Student: The target is the Holliday junction resolvase RuvX from Acidocella sp.: MGLHNLAEFAGLLQPGQRLLALDPGSKRIGVALSDVGRAVASPYRVLARAKMKQNATEIAAICAREGVGGLVVGLALEADQRLGPRAQAARDWAHGISAATGLPVLMVDESLTSFEAHEQMIEAGVSRARRAEVIDKVAAAAILRRAIALLSPR

The starting nanobody, numbered sequentially along its chain, is: QVQLVETGGGLVQTGGSLRLSCKASGRTSSIYFMGWFRQAPGKERDFVAKIFVGVGVTTYADSVKGRFTISRDNASNMVYLLMNNLKPEDTAVYYCAANLPPVVAPPDNYENLYWGQGTQVTVSS

Here is the predicted structure of the unmutated complex.
């Protein structure tokens, strides 16, 4: 399936299929899941970052169980807005996950998602220790909300 | 479509100050951040500073930290770059830039950004 632009990605989704957002960090992968209507994004899980075979197996199992029709993967630009090693690694990783799941991928710029997630949790009174525990999946939900907004009819 | 217009460039002596301004017009409600880049003759365009719309978080290149300040006036869609203690190596064309909503895997650097036409800053010895 591979990586797709927005229009291509939208055309590959079938009614009732969910979206799964993945935010691969160095140690952890944040996971968020949409509803069947692709209108609401919810934090789902945090996975330990492992070798591609293990993580792809875990993600494929989630996709099969939850009826996922498309993947959304965060792309981190450098502070200077260049495509750097992190962006290339994210694209390579996304290709690997797409190959293993057979699902199309939309890459989304994650520039503000961790900041937005932290701001929301601070506003809600979540402790510093708790924020560190859940930030990855809350940030993945922010990435998914961006994708849902981009895919919504006008 | 977003249009960006820079003003405030000019000639200044080493140690001097300038304030650059950038006005955004068009579909400005979708801008995530605005920022400044610069390009010296024969060199690649380099990041200077950015400010995220709404939250106001700022980021600076190491070479300008402590000397330059980026700020934004929400009401006017204006972004400013206050440049203090200017050095000859700050001489460049300064470009305003805006980042709009996330796009799929941009094929090359800066292809997700809108650009102004640039304003010349020259710092004399």
């Amino acid at each position: 399936m591979g990586l797709h632009n927005l229009a291509e990605f939208a055309g590959l989704l079938q009614p009732g299929q969910r979206l799964l957002a993945l935010d691969p960090g160095s140690k952890r992968i944040g996971v968020a899941l949409s509803d069947v209507g692709r209108a609401v994004a919810s934090p789902y899980r945090v996975l330990a970052r492992a070798k591609m075979k293990q993580n792809a197996t875990e993600i494929a199992a989630i996709c099969a169980r939850e009826g996922v029709g498309g993947l959304v993967v965060g792309l981190a630009l450098e502070a200077d807005q260049r495509l750097g090693p992190r962006a290339q690694a994210a694209r390579d990783w996304a290709h690997g996950i797409s190959a293993a799941t057979g699902l199309p991928v939309l890459m989304v710029d994650e520039s503000l998602t961790s900041f937005e997630a932290h701001e929301q949790m601070i506003e809600a009174g979540v402790s510093r220790a708790r924020r560190a525990e859940v930030i990855d999946k809350v940030a993945a939900a922010a990435i998914l909300r961006r994708a849902i907004a981009l895919l919504s009819p006008r | 479509q977003v249009q960006l217009v820079e003003t405030g460039g000019g000639l200044v002596q080493t140690g001097g100050s300038l304030r650059l301004s950038c006005k955004a017009s068009g579909r400005t409600s979708s801008i995530y951040f605005m920022g400044w880049f610069r390009q010296a003759p024969g060199k690649e365009r380099d990041f200077v500073a950015k400010i995220f719309v709404g939250v106001g978080v700022t980021t600076y290149a190491d070479s300008v930290k402590g000397r330059f300040t980026i700020s934004r006036d929400n009401a006017s869609n204006m972004v400013y770059l206050l440049m203090n203690n200017l050095k000859p190596e700050d001489t460049a064309v300064y470009y305003c830039a805006a980042n709009l909503p996330p796009v799929v895997a941009p094929p090359d650097n800066y292809e997700n950004l809108y650009w102004g036409q640039g304003t010349q800053v020259t710092v004399s010895s």

Tutor: All structures and binding effects here are computed predictions rather than measurements.

Student: If I introduce F33L+F52Y+Y110R, does binding go down?

Tutor: No, it is predicted to go up, and this becomes the template. In CDR3, Tyr110 lay against the target's Gln81 and Arg82; Arg110 forms a salt bridge and a backbone hydrogen bond with the target's Asp80, despite the like charge of nearby Arg82. Leu33 in CDR1 keeps its contact with Gln81, and Tyr52 in CDR2 adds a hydrogen bond to the target's Ser111. The pose also shifts, so no single replacement can take the credit.

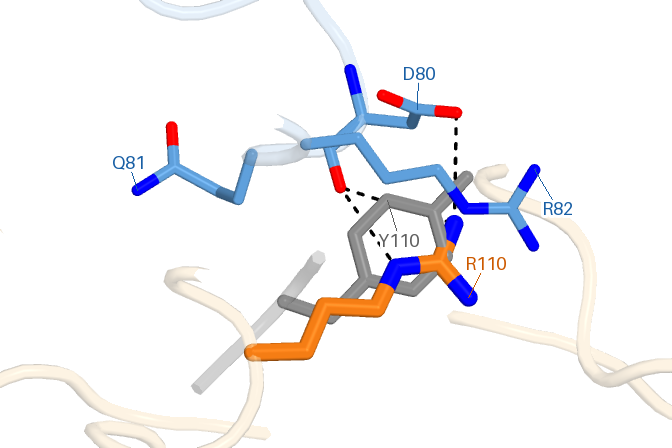
Y110R near the target's Asp80, Gln81 and Arg82, with the old side chain gray, the new one orange and target residues blue. The close-ups each come from a single predicted structure, whose polar contacts are dashed; only those that persist from model to model count as bonds in the text.

Student: Would the L33V+P102W+R110A variant bind less well than the template?

Tutor: Yes, less well by prediction, with no reliable pose. Alanine cannot keep the Asp80 salt bridge, and valine shortens the side chain facing Gln81. Tryptophan may crowd the spot where CDR3's Pro102 meets the target's Leu150 and the backbone of its Asp109. Any could be responsible.

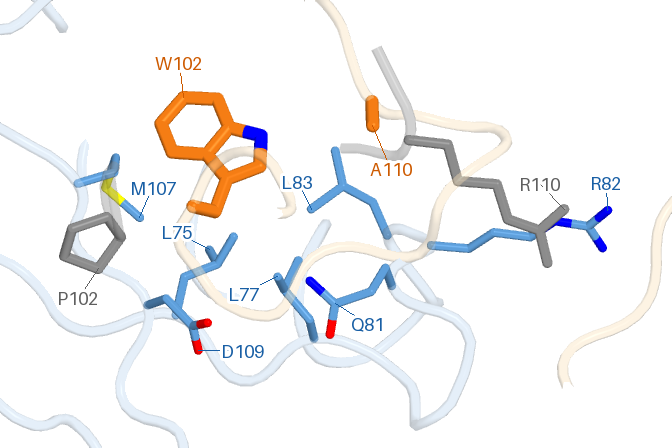
P102W and R110A overlaid on the template's pose, near target residues including Gln81, Arg82 and Asp109.

Student: Is binding diminished in the Y32D+Y52S variant?

Tutor: Yes, predicted binding is greatly diminished, and the placement is uncertain. Tyr32 in CDR1 hydrogen-bonds to the target's Asp109, which another aspartate might repel. Serine also gives up the ring lying against the target's Ser111 and Leu112.

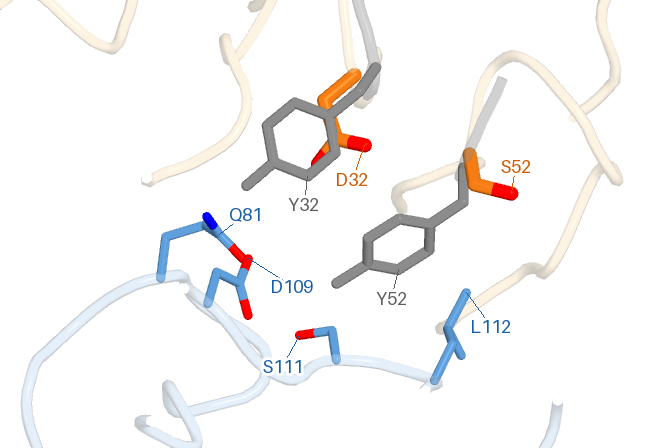
Y32D and Y52S overlaid on the template's pose, near the target's Asp109, Ser111 and Leu112.

Student: Does Y32S alone make this a better binder?

Tutor: No, a much worse one in the model, which cannot place it dependably. Serine keeps a hydroxyl but is probably too short to reach Asp109.

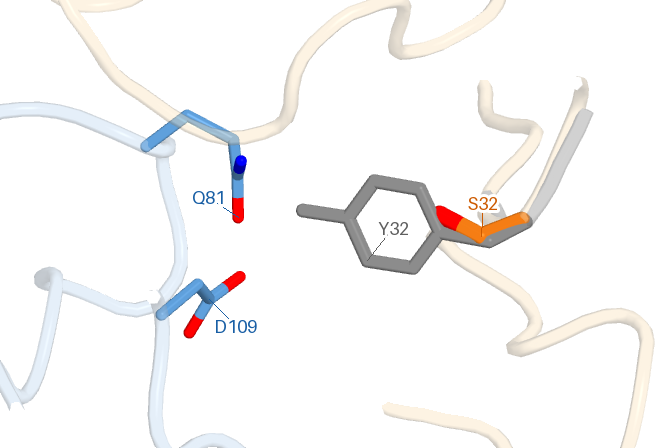
Y32S overlaid on the template's pose, near the target's Gln81 and Asp109.

Student: How does L33Y+V103F look for binding?

Tutor: Poor; predicted binding deteriorates sharply, without a clear pose. Leu33 rests against the target's Gln81, and CDR3's Val103 against its Leu106. Either ring may be too bulky, although the starting design accommodated phenylalanine at 33.

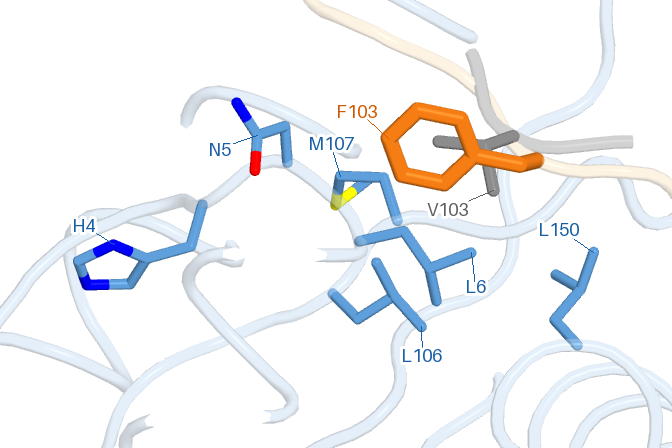
V103F near target residues including Leu106, Met107 and Leu150.

Student: Does the V55L variant bind the target more tightly than the template?

Tutor: No; computed binding is weaker, and the pose is doubtful. Val55 in CDR2 only grazes the target's Leu112 and Glu116, so its contacts don't explain the loss.

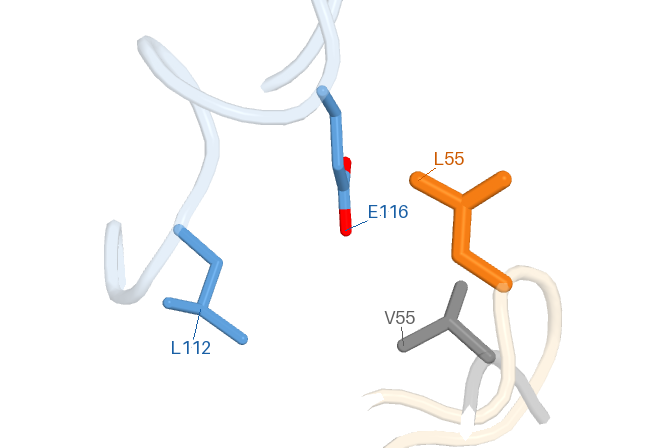
V55L near the target's Leu112 and Glu116.

Student: So if I introduce Y32T+V57I, does binding go down?

Tutor: Yes, it drops steeply in the prediction, and no convincing pose emerges. Threonine, like serine, probably falls short of Asp109. That could suffice, leaving unclear the effect of enlarging CDR2's Val57, which touches the target's Leu112.

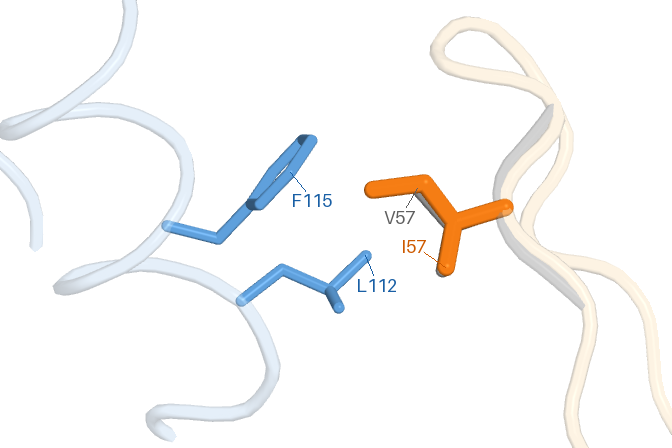
V57I overlaid on the template's pose, near the target's Leu112 and Phe115.

Student: Would V57P+N109S+R110K bind less well than the template?

Tutor: Yes, it is expected to bind far less well, and its orientation is unresolved. Proline may distort CDR2 beside Leu112, and serine shortens the binder's Asn109, which meets the target's Leu77. Lysine keeps the charge facing Asp80 but lacks arginine's broad hydrogen-bonding group. Their effects cannot be separated.

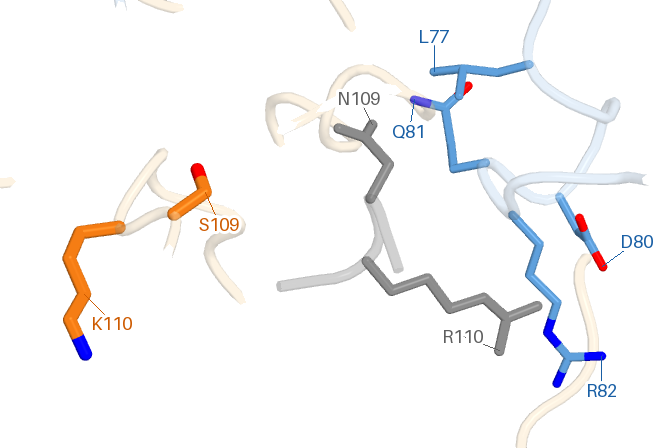
R110K and N109S overlaid on the template's pose, near the target's Leu77, Asp80, Gln81 and Arg82.

Student: Is binding diminished with P101S?

Tutor: No; predicted binding is enhanced, making this the template. Both proline and serine at this CDR3 position merely brush the target's Leu150. Elsewhere, Tyr32 gains a hydrogen bond to the target's Arg146, and the binder's Val104 meets the target's Val108. Removing proline's constraint may let the loop settle better.

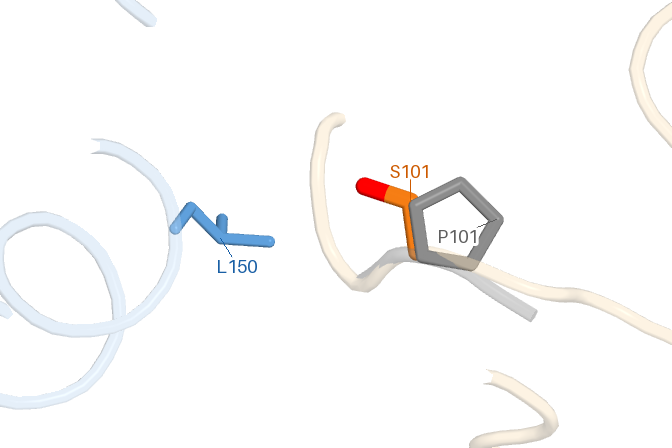
P101S near the target's Leu150.

Student: Does Y32S make this template a better binder?

Tutor: No, a far worse one by prediction. Tyrosine hydrogen-bonds to both Asp109 and Arg146, whereas serine holds no lasting target contact. This supports the idea that reach matters here.

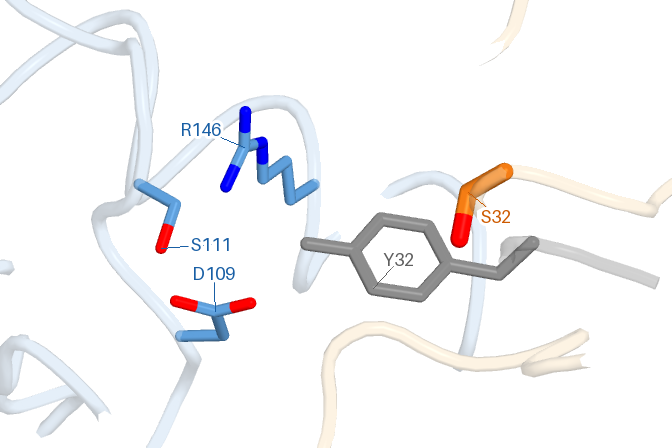
Y32S near the target's Asp109, Ser111 and Arg146.

Student: How does N109V look?

Tutor: Poor; modelled binding deteriorates, so Asn109 stays. Valine keeps the contact with the target's Leu77 and adds its Leu83, a sensible hydrophobic match. But the Tyr32–Arg146 and Val104–Val108 contacts gained with Ser101 disappear, which may outweigh the local gain.

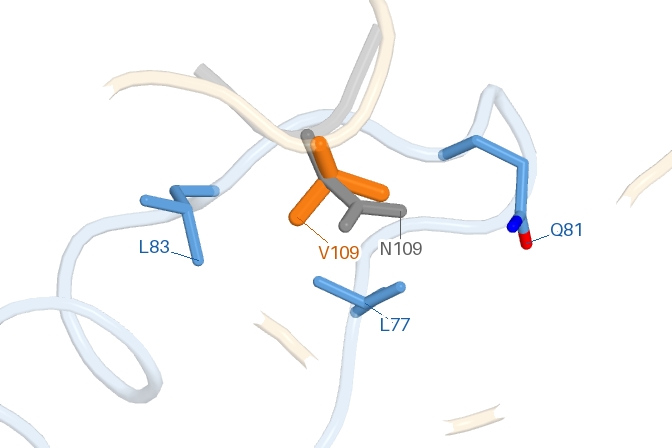
N109V near the target's Leu77, Gln81 and Leu83.

Student: Does the K50Y variant bind more tightly than the template?

Tutor: No; predicted binding is much weaker, with no trustworthy pose. Lys50 in CDR2 lies along the target's Ala79 and hydrogen-bonds to its backbone. A rigid ring probably cannot copy that slender, flexible reach.

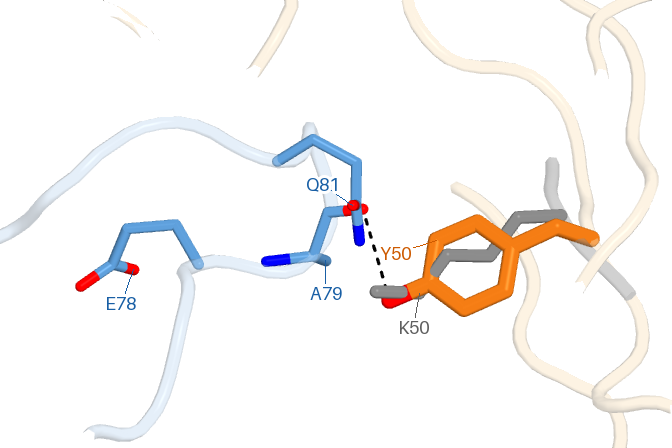
K50Y near the target's Glu78, Ala79 and Gln81.

Student: If I introduce L33A, does binding go down?

Tutor: Yes, it is predicted to drop. Alanine loses leucine's contact with the target's Gln81, and Arg110 loses its side-by-side contact with Gln81 and Arg82. The binder's Asn99 and Asn109 gain hydrogen bonds to Gln81, apparently without compensating.

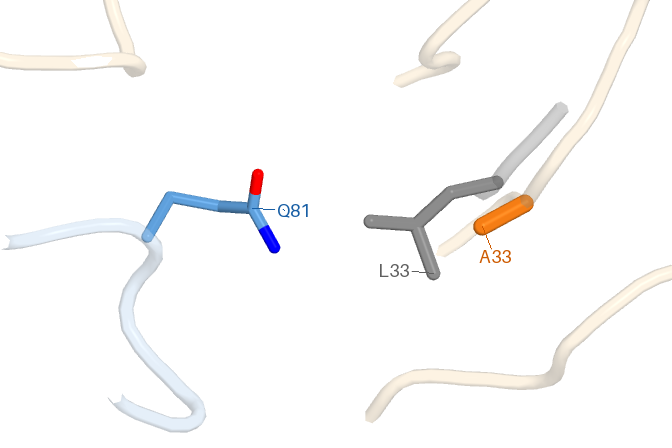
L33A near the target's Gln81.

Student: Would S101G bind less well than the template?

Tutor: No, about as well in the model, and Ser101 stays. Glycine skims Leu150 just as serine does, while a few contacts shift elsewhere. That suggests the earlier gain came from losing proline rather than from serine's hydroxyl.

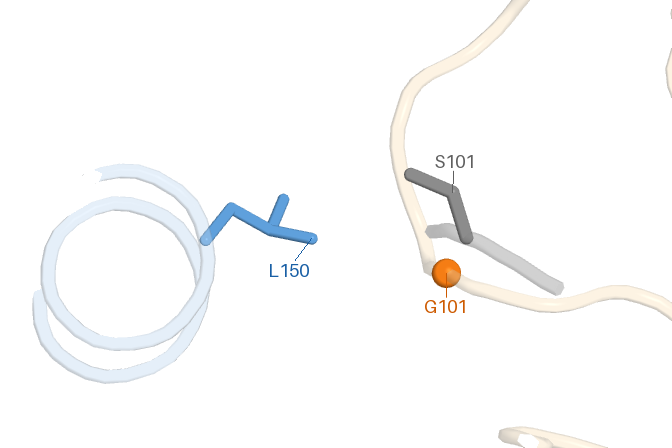
S101G near the target's Leu150.

Student: Is binding diminished in the N99Q variant?

Tutor: No; computed binding is enhanced, and this is the new template. Asn99 in CDR3 hardly reaches the target's Gln81, while glutamine, one carbon longer, hydrogen-bonds to it. The binder's Asn109 also gains a bond to that residue's backbone, plausibly securing the target loop further.

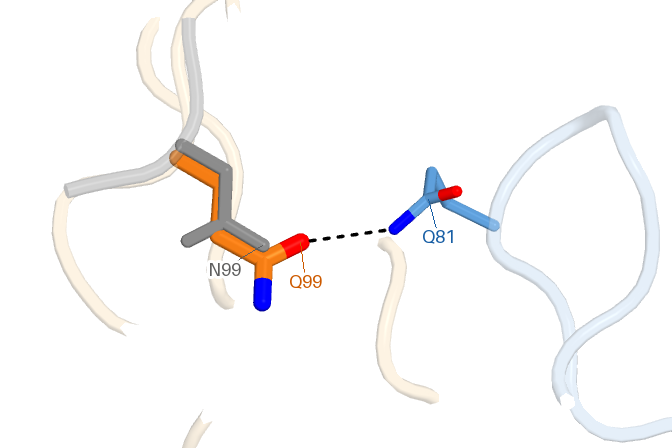
N99Q near the target's Gln81.

Student: Does Y52F+P107V make it a better binder?

Tutor: Yes, it is predicted to, and both replacements are kept. Phe52 loses the hydrogen bond to Ser111 but still covers Ser111 and Leu112, so the hydroxyl seems dispensable. In CDR3, Val107 is only marginally in contact with the target's Arg91, much like the proline before it. Neighboring Pro106, however, gains a backbone hydrogen bond to Arg91 and contact with the target's Leu3. The loop may sit better, though neither replacement is isolated.

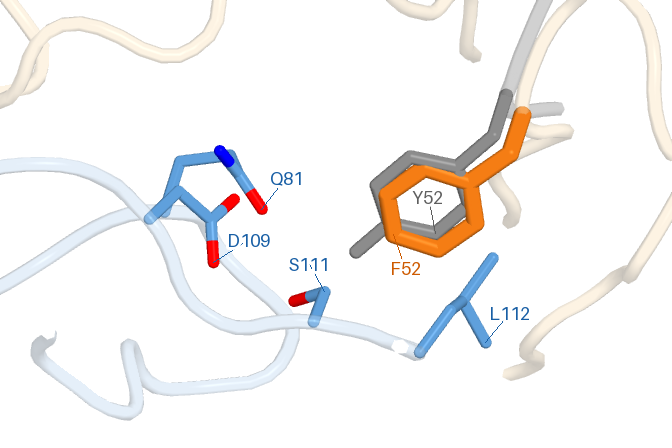
Y52F near the target's Gln81, Asp109, Ser111 and Leu112.

Student: Which design is best overall?

Tutor: This last variant, which carries F33L+N99Q+P101S+P107V+Y110R, with position 52 back to phenylalanine. It has a confidently modelled interface and is predicted to bind far better than the start: QVQLVETGGGLVQTGGSLRLSCKASGRTSSIYLMGWFRQAPGKERDFVAKIFVGVGVTTYADSVKGRFTISRDNASNMVYLLMNNLKPEDTAVYYCAAQLSPVVAPVDNRENLYWGQGTQVTVSS

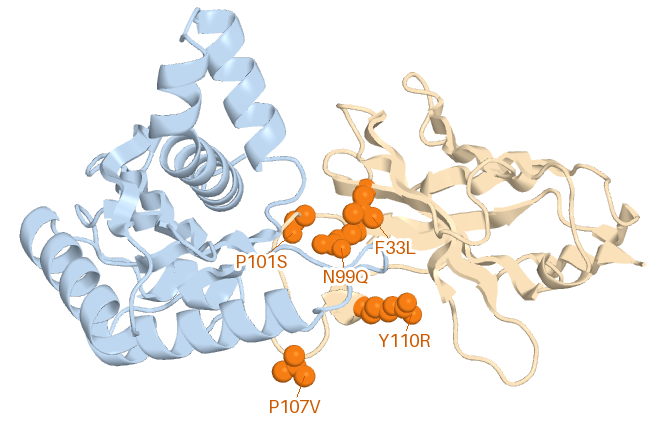
The final complex, with the target pale blue, the binder pale orange and side chains that differ from the start as orange spheres.

Student: What does this target want from a binder?

Tutor: The predictions favor polar side chains long enough to reach their partners: Tyr32 for the target's Asp109 and Arg146, and Lys50 and Gln99 for its Ala79 and Gln81. Arg110 pairs with Asp80, though its contribution is never isolated.

They also favor nonpolar cover, with Leu33 against Gln81, and Phe52 and Val57 against Leu112. The binder's Pro102, Val103, Val104 and Pro106 line the target strand from Leu106 to Asp109, with backbone hydrogen bonds from 102 and 104. Position 101 prefers serine or glycine to proline.

They disfavor short side chains at 32, alanine at 33, tyrosine at 50, leucine at 55 and valine at 109. Large rings at 102 or 103 are suspect too, though they appear only alongside other replacements.